Mutating a minibinder against a Nitrososphaerota Roadblock/LAMTOR2 domain protein

The surface this binder covers spans two helical regions of the target and a loop, with a short piece of strand beside it. Each region offers aromatic side chains flanked by arginines or lysine. The target is a Roadblock/LAMTOR2 domain-containing protein from Nitrososphaerota, and its partner is a 94-residue minibinder. All structures and effects on binding described here are computed, not measured.

Target sequence: MSSDPSDRWREAADSYSKACKGIMAMSQSIRYVGVLNRYGRTVAGFIRPGTRPMLNREQAKNEFFVLSTILRLSADTEGAIGKLEHILVRHEKIKMALIPMGNVACMITIDGEEPQYMQIVRDVKAHLNKISF

Starting binder sequence: MSYDFSVNPKKGKATLTVGKVRITAVVIKRESDLEVPEFVYDYVFDKYLDQVFKKHPVDTLKDLEKVLEKLIGKKVKIEVDGVEFEVSVEKAKQ

Structure prediction before any mutation:
């Protein structure tokens, strides 16, 4: 039994890692899954074994920050058009989705050749909605 | 440009480097002798950056670097779960 804040925070971090593993298992087309904080830093995540990153470290960090910024700024229009449900970025070689989950967000990247990428995004959203964070 | 998080829990200190600028969070008061875990510093930087974002438009890491350059030498206090931190901004290197 613990009232220690560090135990509460550790439990949350473990929960993120477990969620990421579950998401990675949903489709072989998922290349990366991670949990990003509000300034785009990855606090939990996995790259599918054997997958080589297409972006170098600097490119990935900036890309994640920009996407997290779009999510953060969406609060400005929430009263008018509702909450942002997800951000989808479609590149020729890769699809990226950022899905809000409270004070953090789930980022997934999907192989560009995957024809059912939107169904994967929907399944991930449904999975995340069932998990208590 | 650099965007790197580093923490030394034993010294009660964490640093977020954004290009040529560095934000440092140092424990200055706590209710317990327990070591502050690494992920608490993420919450500290989140609270700090939220204050920055409310006052300054930031769309990219380059924007963040430019804003933080204007904040060099300034310090704020941030509290997370009974632990008080001093967050300061300085040049990372020449």
């Amino acid at each position: 039994m613990s009232s220690d804040p560090s135990d509460r925070w550790r439990e949350a971090a473990d929960s993120y890692s477990k969620a990421c593993k579950g998401i990675m298992a949903m489709s072989q087309s998922i290349r990366y899954v991670g949990v990003l904080n509000r300034y785009g830093r990855t606090v939990a995540g996995f790259i599918r074994p054997g997958t080589r990153p297409m972006l170098n470290r600097e490119q990935a960090k900036n890309e994640f920050f920009v996407l997290s910024t779009i999510l953060r700024l969406s609060a400005d229009t929430e009263g008018a058009i509702g909450k942002l449900e997800h951000i989808l970025v479609r590149h020729e070689k890769i699809k990226m989705a950022l899905i809000p989950m409270g004070n953090v967000a789930c980022m997934i990247t999907i192989d560009g050749e995957e024809p059912q990428y939107m169904q994967i995004v929907r399944d991930v959203k449904a999975h995340l909605n069932k998990i208590s964070f | 440009m650099s965007y790197d998080f580093s923490v030394n829990p034993k010294k009660g200190k964490a640093t977020l480097t954004v290009g040529k600028v560095r934000i440092t969070a140092v424990v200055i008061k706590r209710e317990s002798d327990l070591e502050v875990p690494e992920f608490v510093y993420d919450y500290v930087f989140d609270k700090y950056l939220d204050q920055v974002f409310k006052k300054h438009p930031v769309d990219t890491l380059k924007d963040l670097e430019k804003v933080l350059e204007k904040l060099i030498g300034k310090k704020v206090k941030i509290e997370v779960d009974g632990v008080e931190f001093e967050v300061s901004v300085e040049k990372a290197k020449q």

The binder's first helix runs from target Trp9 to the target loop carrying Arg38, Tyr39 and Arg41. Its first strand and second helix meet the target around Lys61 and Phe65. Each mutant is compared with the parent sequence, meaning the best design so far, and its mutations carry forward only if it ranks higher.

Mutant 1. Asp46→His + Phe53→Leu changes the binder's first helix, where Asp46 forms a salt bridge with target Arg38 and Phe53 rests against target Phe65 and Arg72. With this pair in place, the binder is predicted to hold the target more loosely. The model cannot place it reliably, so its new contacts are unknown. Losing the charge, the ring or both could be responsible.

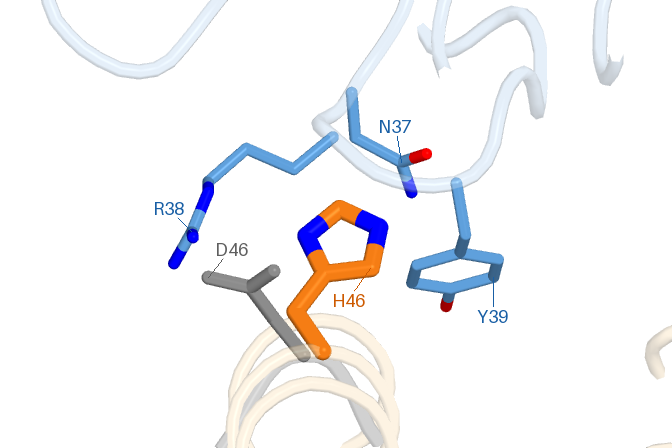
Binder Asp46→His, overlaid on the parent's pose near target Asn37, Arg38 and Tyr39, with the old side chain gray, the new one orange and target residues blue. In every panel, a dashed line is a polar contact in that particular model; the text follows the consensus of the predictions, so the two can differ.

Mutant 2. Asp4→Ile + Tyr43→Arg replaces a first-strand aspartate that pairs with target Lys61 and a first-helix tyrosine that grazes target Trp9. Together they lower the predicted affinity, and no dependable bound structure emerges. An added arginine may be unwelcome on this arginine-rich surface, although the missing salt bridge is another candidate.

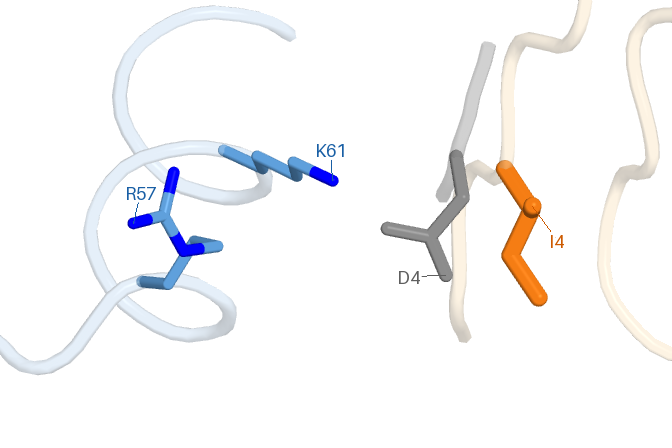
Binder Asp4→Ile beside target Arg57 and Lys61.

Mutant 3. Met1→Tyr + Thr60→Pro alters two binder loop residues. Met1 has a backbone hydrogen bond with target Glu58, while Thr60 lightly touches target Asn62, Phe65 and Val66. In the model, the pair appears to compromise binding and leaves the binder's position uncertain. Proline may distort the turn into the second helix, but its effect cannot be separated from the tyrosine's.

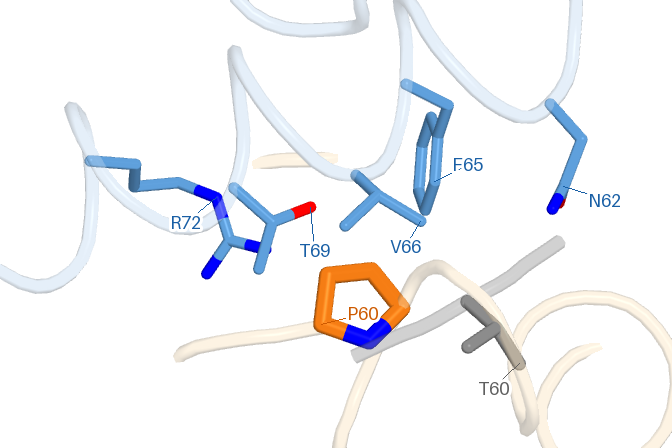
Binder Thr60→Pro, overlaid on the parent's pose near target Asn62, Phe65 and Val66.

Mutant 4. Asp4→Ser + Phe5→His changes first-strand neighbours, one salt-bridged to target Lys61 and the other lying against target Arg41. This binder is predicted to bind about as before, so the parent sequence stays. Ser4 and His5 only brush those partners, and binder Glu38, Asp42 and Phe45 lose contacts with the target loop. New hydrogen bonds from binder Tyr3 and Asp42 to target Arg41 may compensate. The Asp4 salt bridge therefore looks dispensable in this setting.

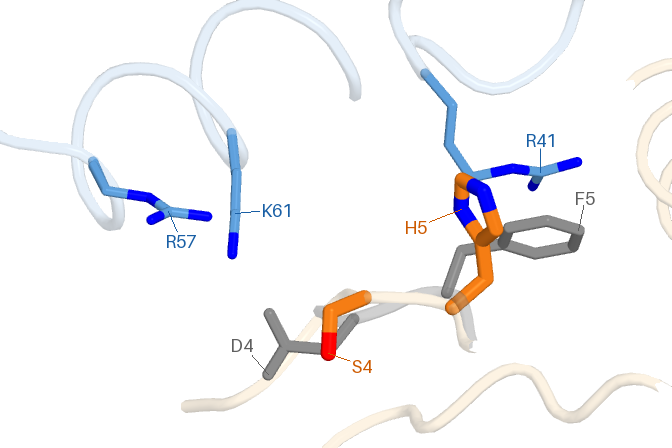
Binder Asp4→Ser + Phe5→His with target Arg41, Arg57 and Lys61.

Mutant 5. Tyr3→Arg + Val80→Leu involves the binder's first and fourth strands. Tyr3 hydrogen-bonds to the backbone of target Tyr39 and lies against target Lys61 and Phe65, whereas Val80 just reaches target Trp9. The computed affinity falls, with no trustworthy arrangement to inspect. Arginine would replace a well-connected ring with a positive charge near target Lys61, which makes it the likelier, though unproven, cause.

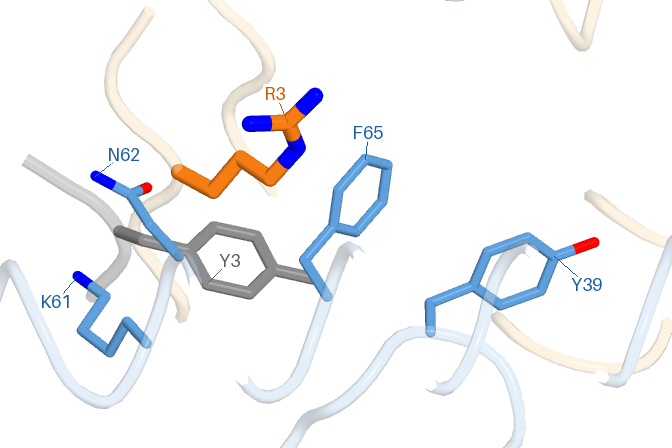
Binder Tyr3→Arg among target Tyr39, Lys61, Asn62 and Phe65.

Mutant 6. Leu34→Lys + Asp42→Val changes a loop leucine with no lasting target contact and a first-helix aspartate that hydrogen-bonds to target Tyr39 and pairs with target Arg41. The combination appears to weaken modelled binding, and the complex is poorly defined. Both mutations make the binder more positive, which probably suits this basic surface badly.

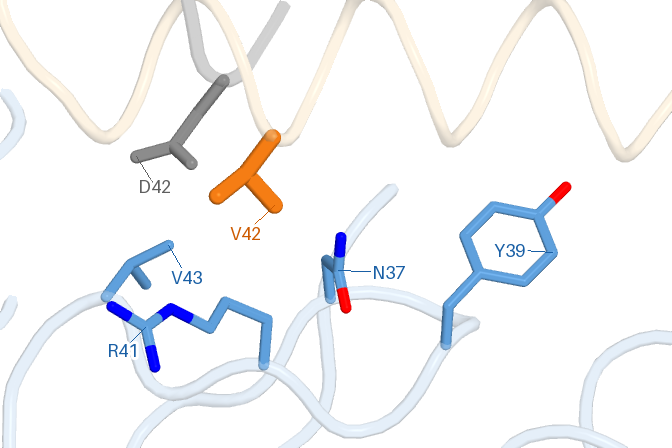
Binder Asp42→Val with target Asn37, Tyr39, Arg41 and Val43.

Mutant 7. Leu34→Glu changes only that loop leucine, which has no steady partner on the target. Binding is expected to stay about the same, and the mutation is not kept. Glu34 hydrogen-bonds to target Ser6, and the binder's first helix gains some packing. However, the new carboxylate sits near target Asp4, so repulsion may offset those gains.

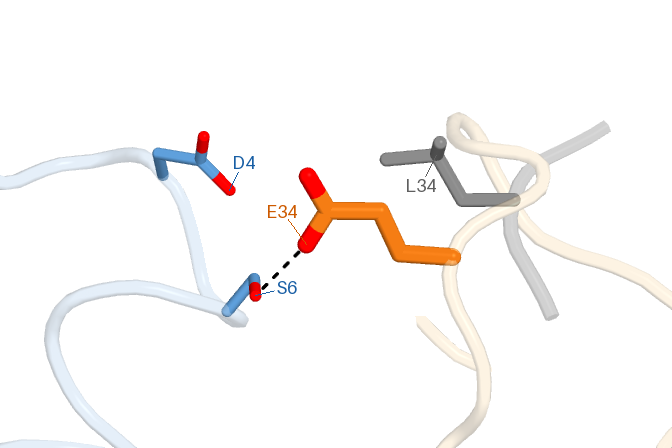
Binder Leu34→Glu near target Asp4 and Ser6.

Mutant 8. Phe53→Asp + Asp81→Ser affects both ends of the interface. Binder Phe53 leans on target Phe65 and Arg72, while loop residue Asp81 touches target Pro5, pairs with Arg8 and hydrogen-bonds to Trp9. Introduced together, they reduce the predicted affinity. The new contacts cannot be read with confidence, but giving up nonpolar packing at one end and a salt bridge at the other could plausibly loosen both.

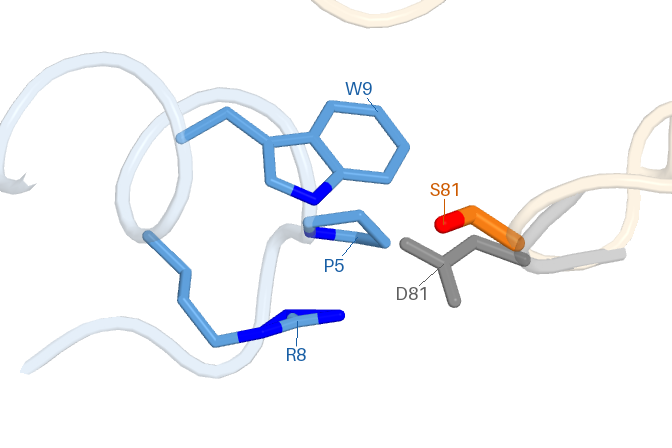
Binder Asp81→Ser, overlaid on the parent's pose beside target Pro5, Arg8 and Trp9.

Mutant 9. Phe5→Leu replaces the first-strand ring that lies against target Arg41. By the calculation, it appears to impair binding, and no clear docking results. Histidine was tolerated here alongside Asp4→Ser, so a flat ring may suit the arginine's planar end, or the binder's own fold, better than a branched chain does.

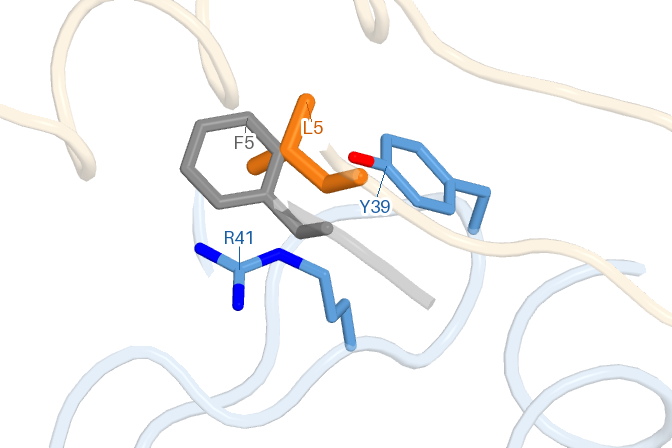
Binder Phe5→Leu with target Tyr39 and Arg41.

Mutant 10. Phe39→Ile + Tyr43→Phe changes two first-helix residues facing target Trp9, which Phe39 presses against and Tyr43 only skims. The predicted grip is about the same, and the parent sequence stands. Ile39 reaches target Trp9, Ala13 and Tyr16, while Phe43 grazes Tyr16. Touching more residues evidently need not improve a prediction.

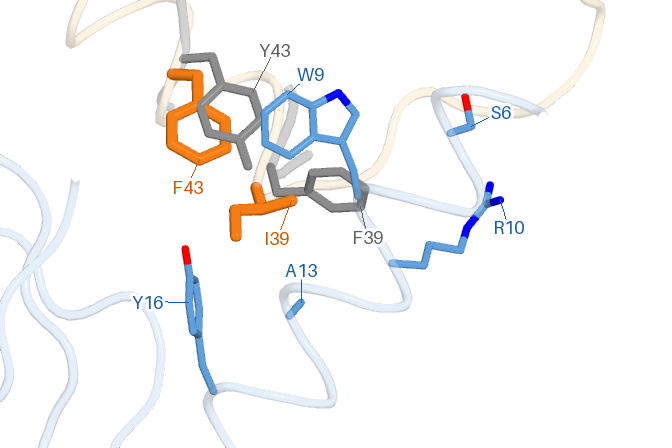
Binder Phe39→Ile + Tyr43→Phe with target Trp9, Ala13 and Tyr16.

Mutant 11. Phe39→Gln + Val58→Asn puts amides at two nonpolar binder positions. Phe39 meets target Trp9, and loop residue Val58 touches target Phe65 and has a backbone hydrogen bond with Arg72. The modelled affinity is compromised, and the binder finds no settled placement. Either amide might pay a cost for leaving water without finding a hydrogen-bond partner.

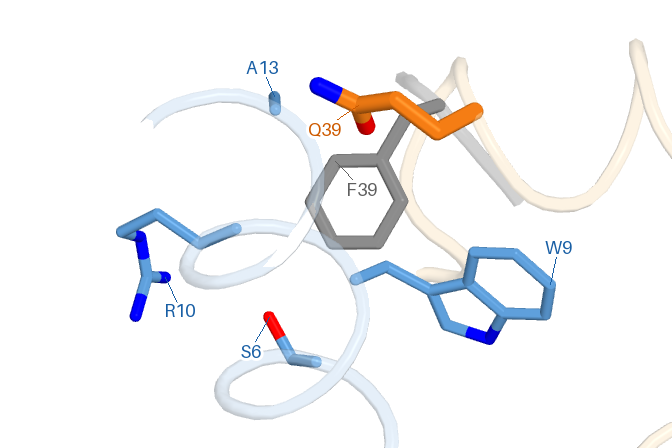
Binder Phe39→Gln near target Ser6, Trp9, Arg10 and Ala13.

Mutant 12. Phe39→Asp alone exchanges the ring on target Trp9 for a short, charged side chain. In the prediction, this appears to harm binding, with no reliable view of the contacts. A carboxylate is probably costly to bury against tryptophan, even with target arginines nearby.

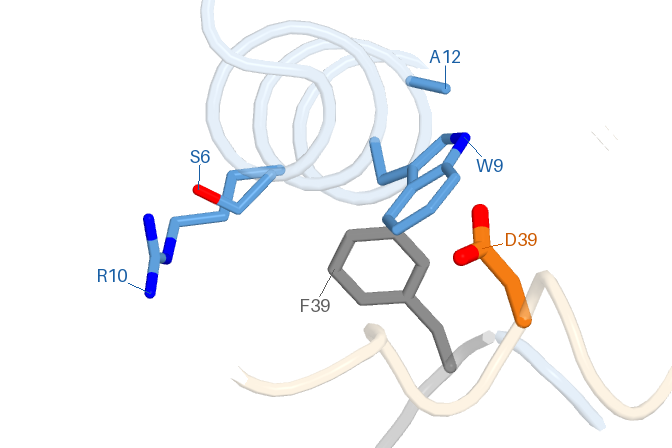
Binder Phe39→Asp near target Ser6, Trp9, Arg10 and Ala12.

Mutant 13. Ser2→Tyr + Asp50→Glu enlarges a loop serine that brushes target Glu58 and a first-helix aspartate paired with target Arg38. The binder is predicted to bind much as before, and neither mutation is retained. Tyr2 finds no steady partner, and Glu50 makes only slight contact with target Arg38. Extra packing elsewhere, on target Trp9, Ala13 and Val43, may balance the lost salt bridge.

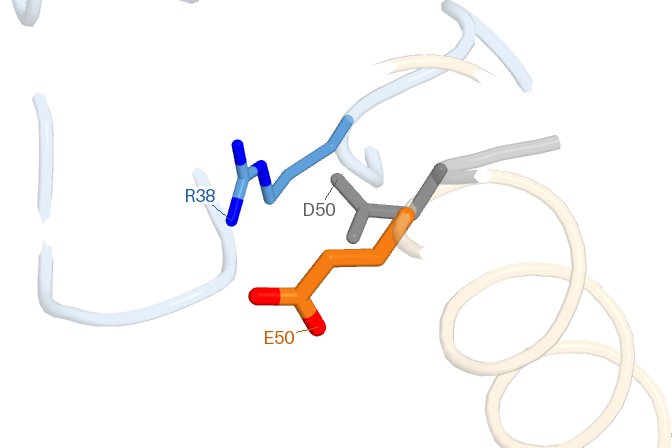
Binder Asp50→Glu beside target Arg38.

Mutant 14. Phe39→Gly removes the first-helix side chain that rests on target Trp9. The predicted affinity is greatly improved, and this becomes the parent sequence. Gly39 scarcely meets the tryptophan. Binder Tyr3 and Leu16 gain contacts with target Arg41 as Phe5 and Glu38 lose theirs, and binder Asp42 loses its hydrogen bond to target Tyr39. Glycine usually destabilizes helices, so the gain suggests that the bulky ring was obstructing a better seating of the whole binder.

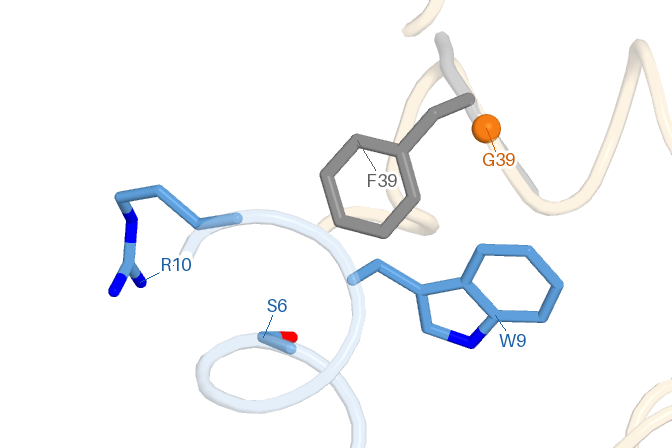
Binder Phe39→Gly with target Ser6, Trp9 and Arg10.

Mutant 15. Tyr3→Gly + Asp81→Glu starts from the new parent, where binder Tyr3 engages target Tyr39, Arg41, Lys61 and Phe65, and Asp81 hydrogen-bonds to target Trp9. The pair appears to compromise computed binding severely, leaving no credible bound arrangement. Deleting a ring that links the target's loop and helix seems more disruptive than lengthening an acid, but neither mutation is tested alone.

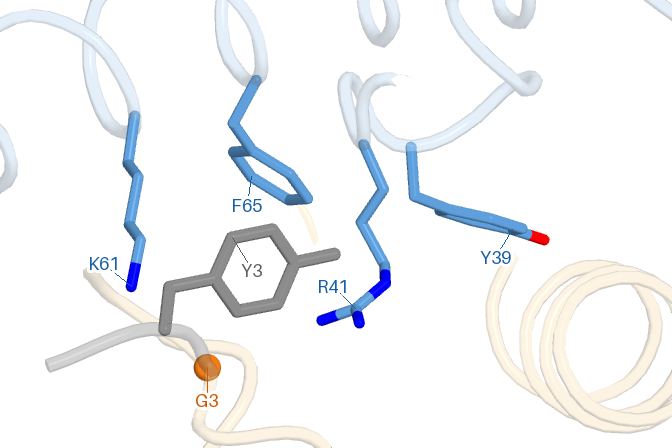
Binder Tyr3→Gly among target Tyr39, Arg41, Lys61 and Phe65.

Mutant 16. Phe53→Val + Lys74→Glu changes a first-helix ring, now lying against target Thr69 and Arg72, and a fourth-strand lysine without a steady target contact. The binder is predicted to bind more tightly, and both mutations enter the parent sequence. Val53 settles against target Tyr39, while Glu74 remains without a partner. The smaller side chain may fit the loop better, or the charge reversal may help at a distance.

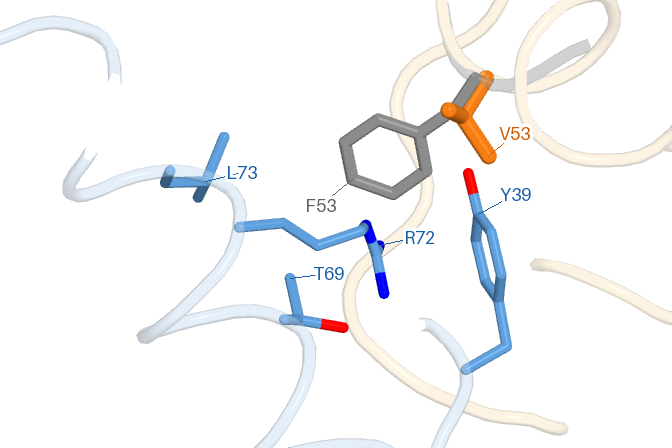
Binder Phe53→Val with target Tyr39, Thr69, Arg72 and Leu73.

Mutant 17. Pro37→Thr + Gly39→Leu replaces a loop proline resting on target Ser6 and Trp9, and the helix glycine that just reaches Trp9. The predicted affinity is improved, and both mutations are kept. Thr37 has no lasting target contact, but Leu39 nestles among target Trp9, Ala13, Tyr16 and Val43. Binder Leu34 now meets target Pro5, and binder Glu35 bonds with target Ser6 and Arg10. Leucine may fill the space without the awkwardness of a rigid ring, while losing proline may let the loop adjust. Their shares of the gain are unknown.

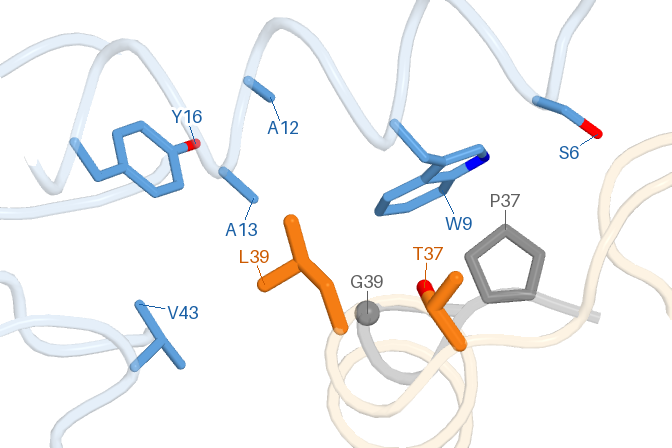
Binder Pro37→Thr + Gly39→Leu with target Ser6, Trp9, Ala13, Tyr16 and Val43.

The best design overall is mutant 17, which differs from the start by Pro37→Thr + Phe39→Leu + Phe53→Val + Lys74→Glu. Its predicted binding is far better than the starting design's, and its interface is modelled with confidence.

Final binder sequence: MSYDFSVNPKKGKATLTVGKVRITAVVIKRESDLEVTELVYDYVFDKYLDQVVKKHPVDTLKDLEKVLEKLIGEKVKIEVDGVEFEVSVEKAKQ

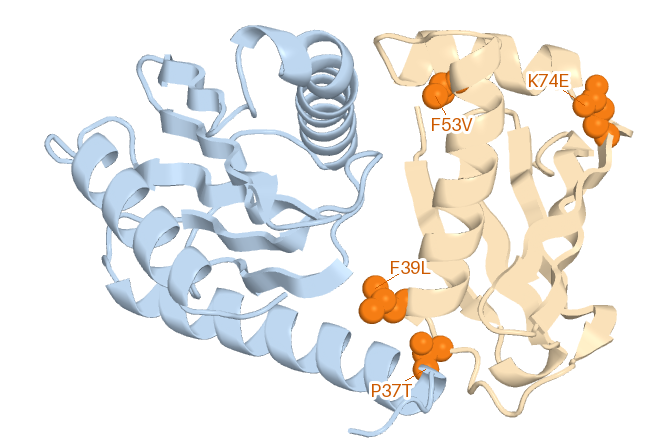
The whole final complex, with the target pale blue, the binder pale orange and side chains that differ from the start as orange spheres.

The predictions favor a binder that covers the target's aromatic residues with well-fitted, largely nonpolar side chains. Binder Leu39, Val40, Tyr43 and Val80 surround target Trp9, binder Leu49 and Val53 meet target Tyr39, and binder Val58, Leu61 and Leu64 cover target Phe65. A tyrosine at binder position 3 ties the target's loop to the neighbouring helix. Around these patches, the favored design answers positive charges with acids: binder Asp42 and Asp46 face target Arg41, while binder Asp50, Glu35 and Asp81 face target Arg38, Arg10 and Arg8, respectively.

Fit appears to matter more than bulk. At binder position 39, the predictions prefer glycine, or leucine together with Thr37, over phenylalanine, and they disfavor aspartate. At position 53 they favor valine in the company of Glu74. Leucine at position 5 fares poorly in the starting design. With less certainty, because the evidence comes from paired mutations, they also argue against replacing Tyr3, removing the acids at 42 and 46, or putting polar side chains into the nonpolar patches.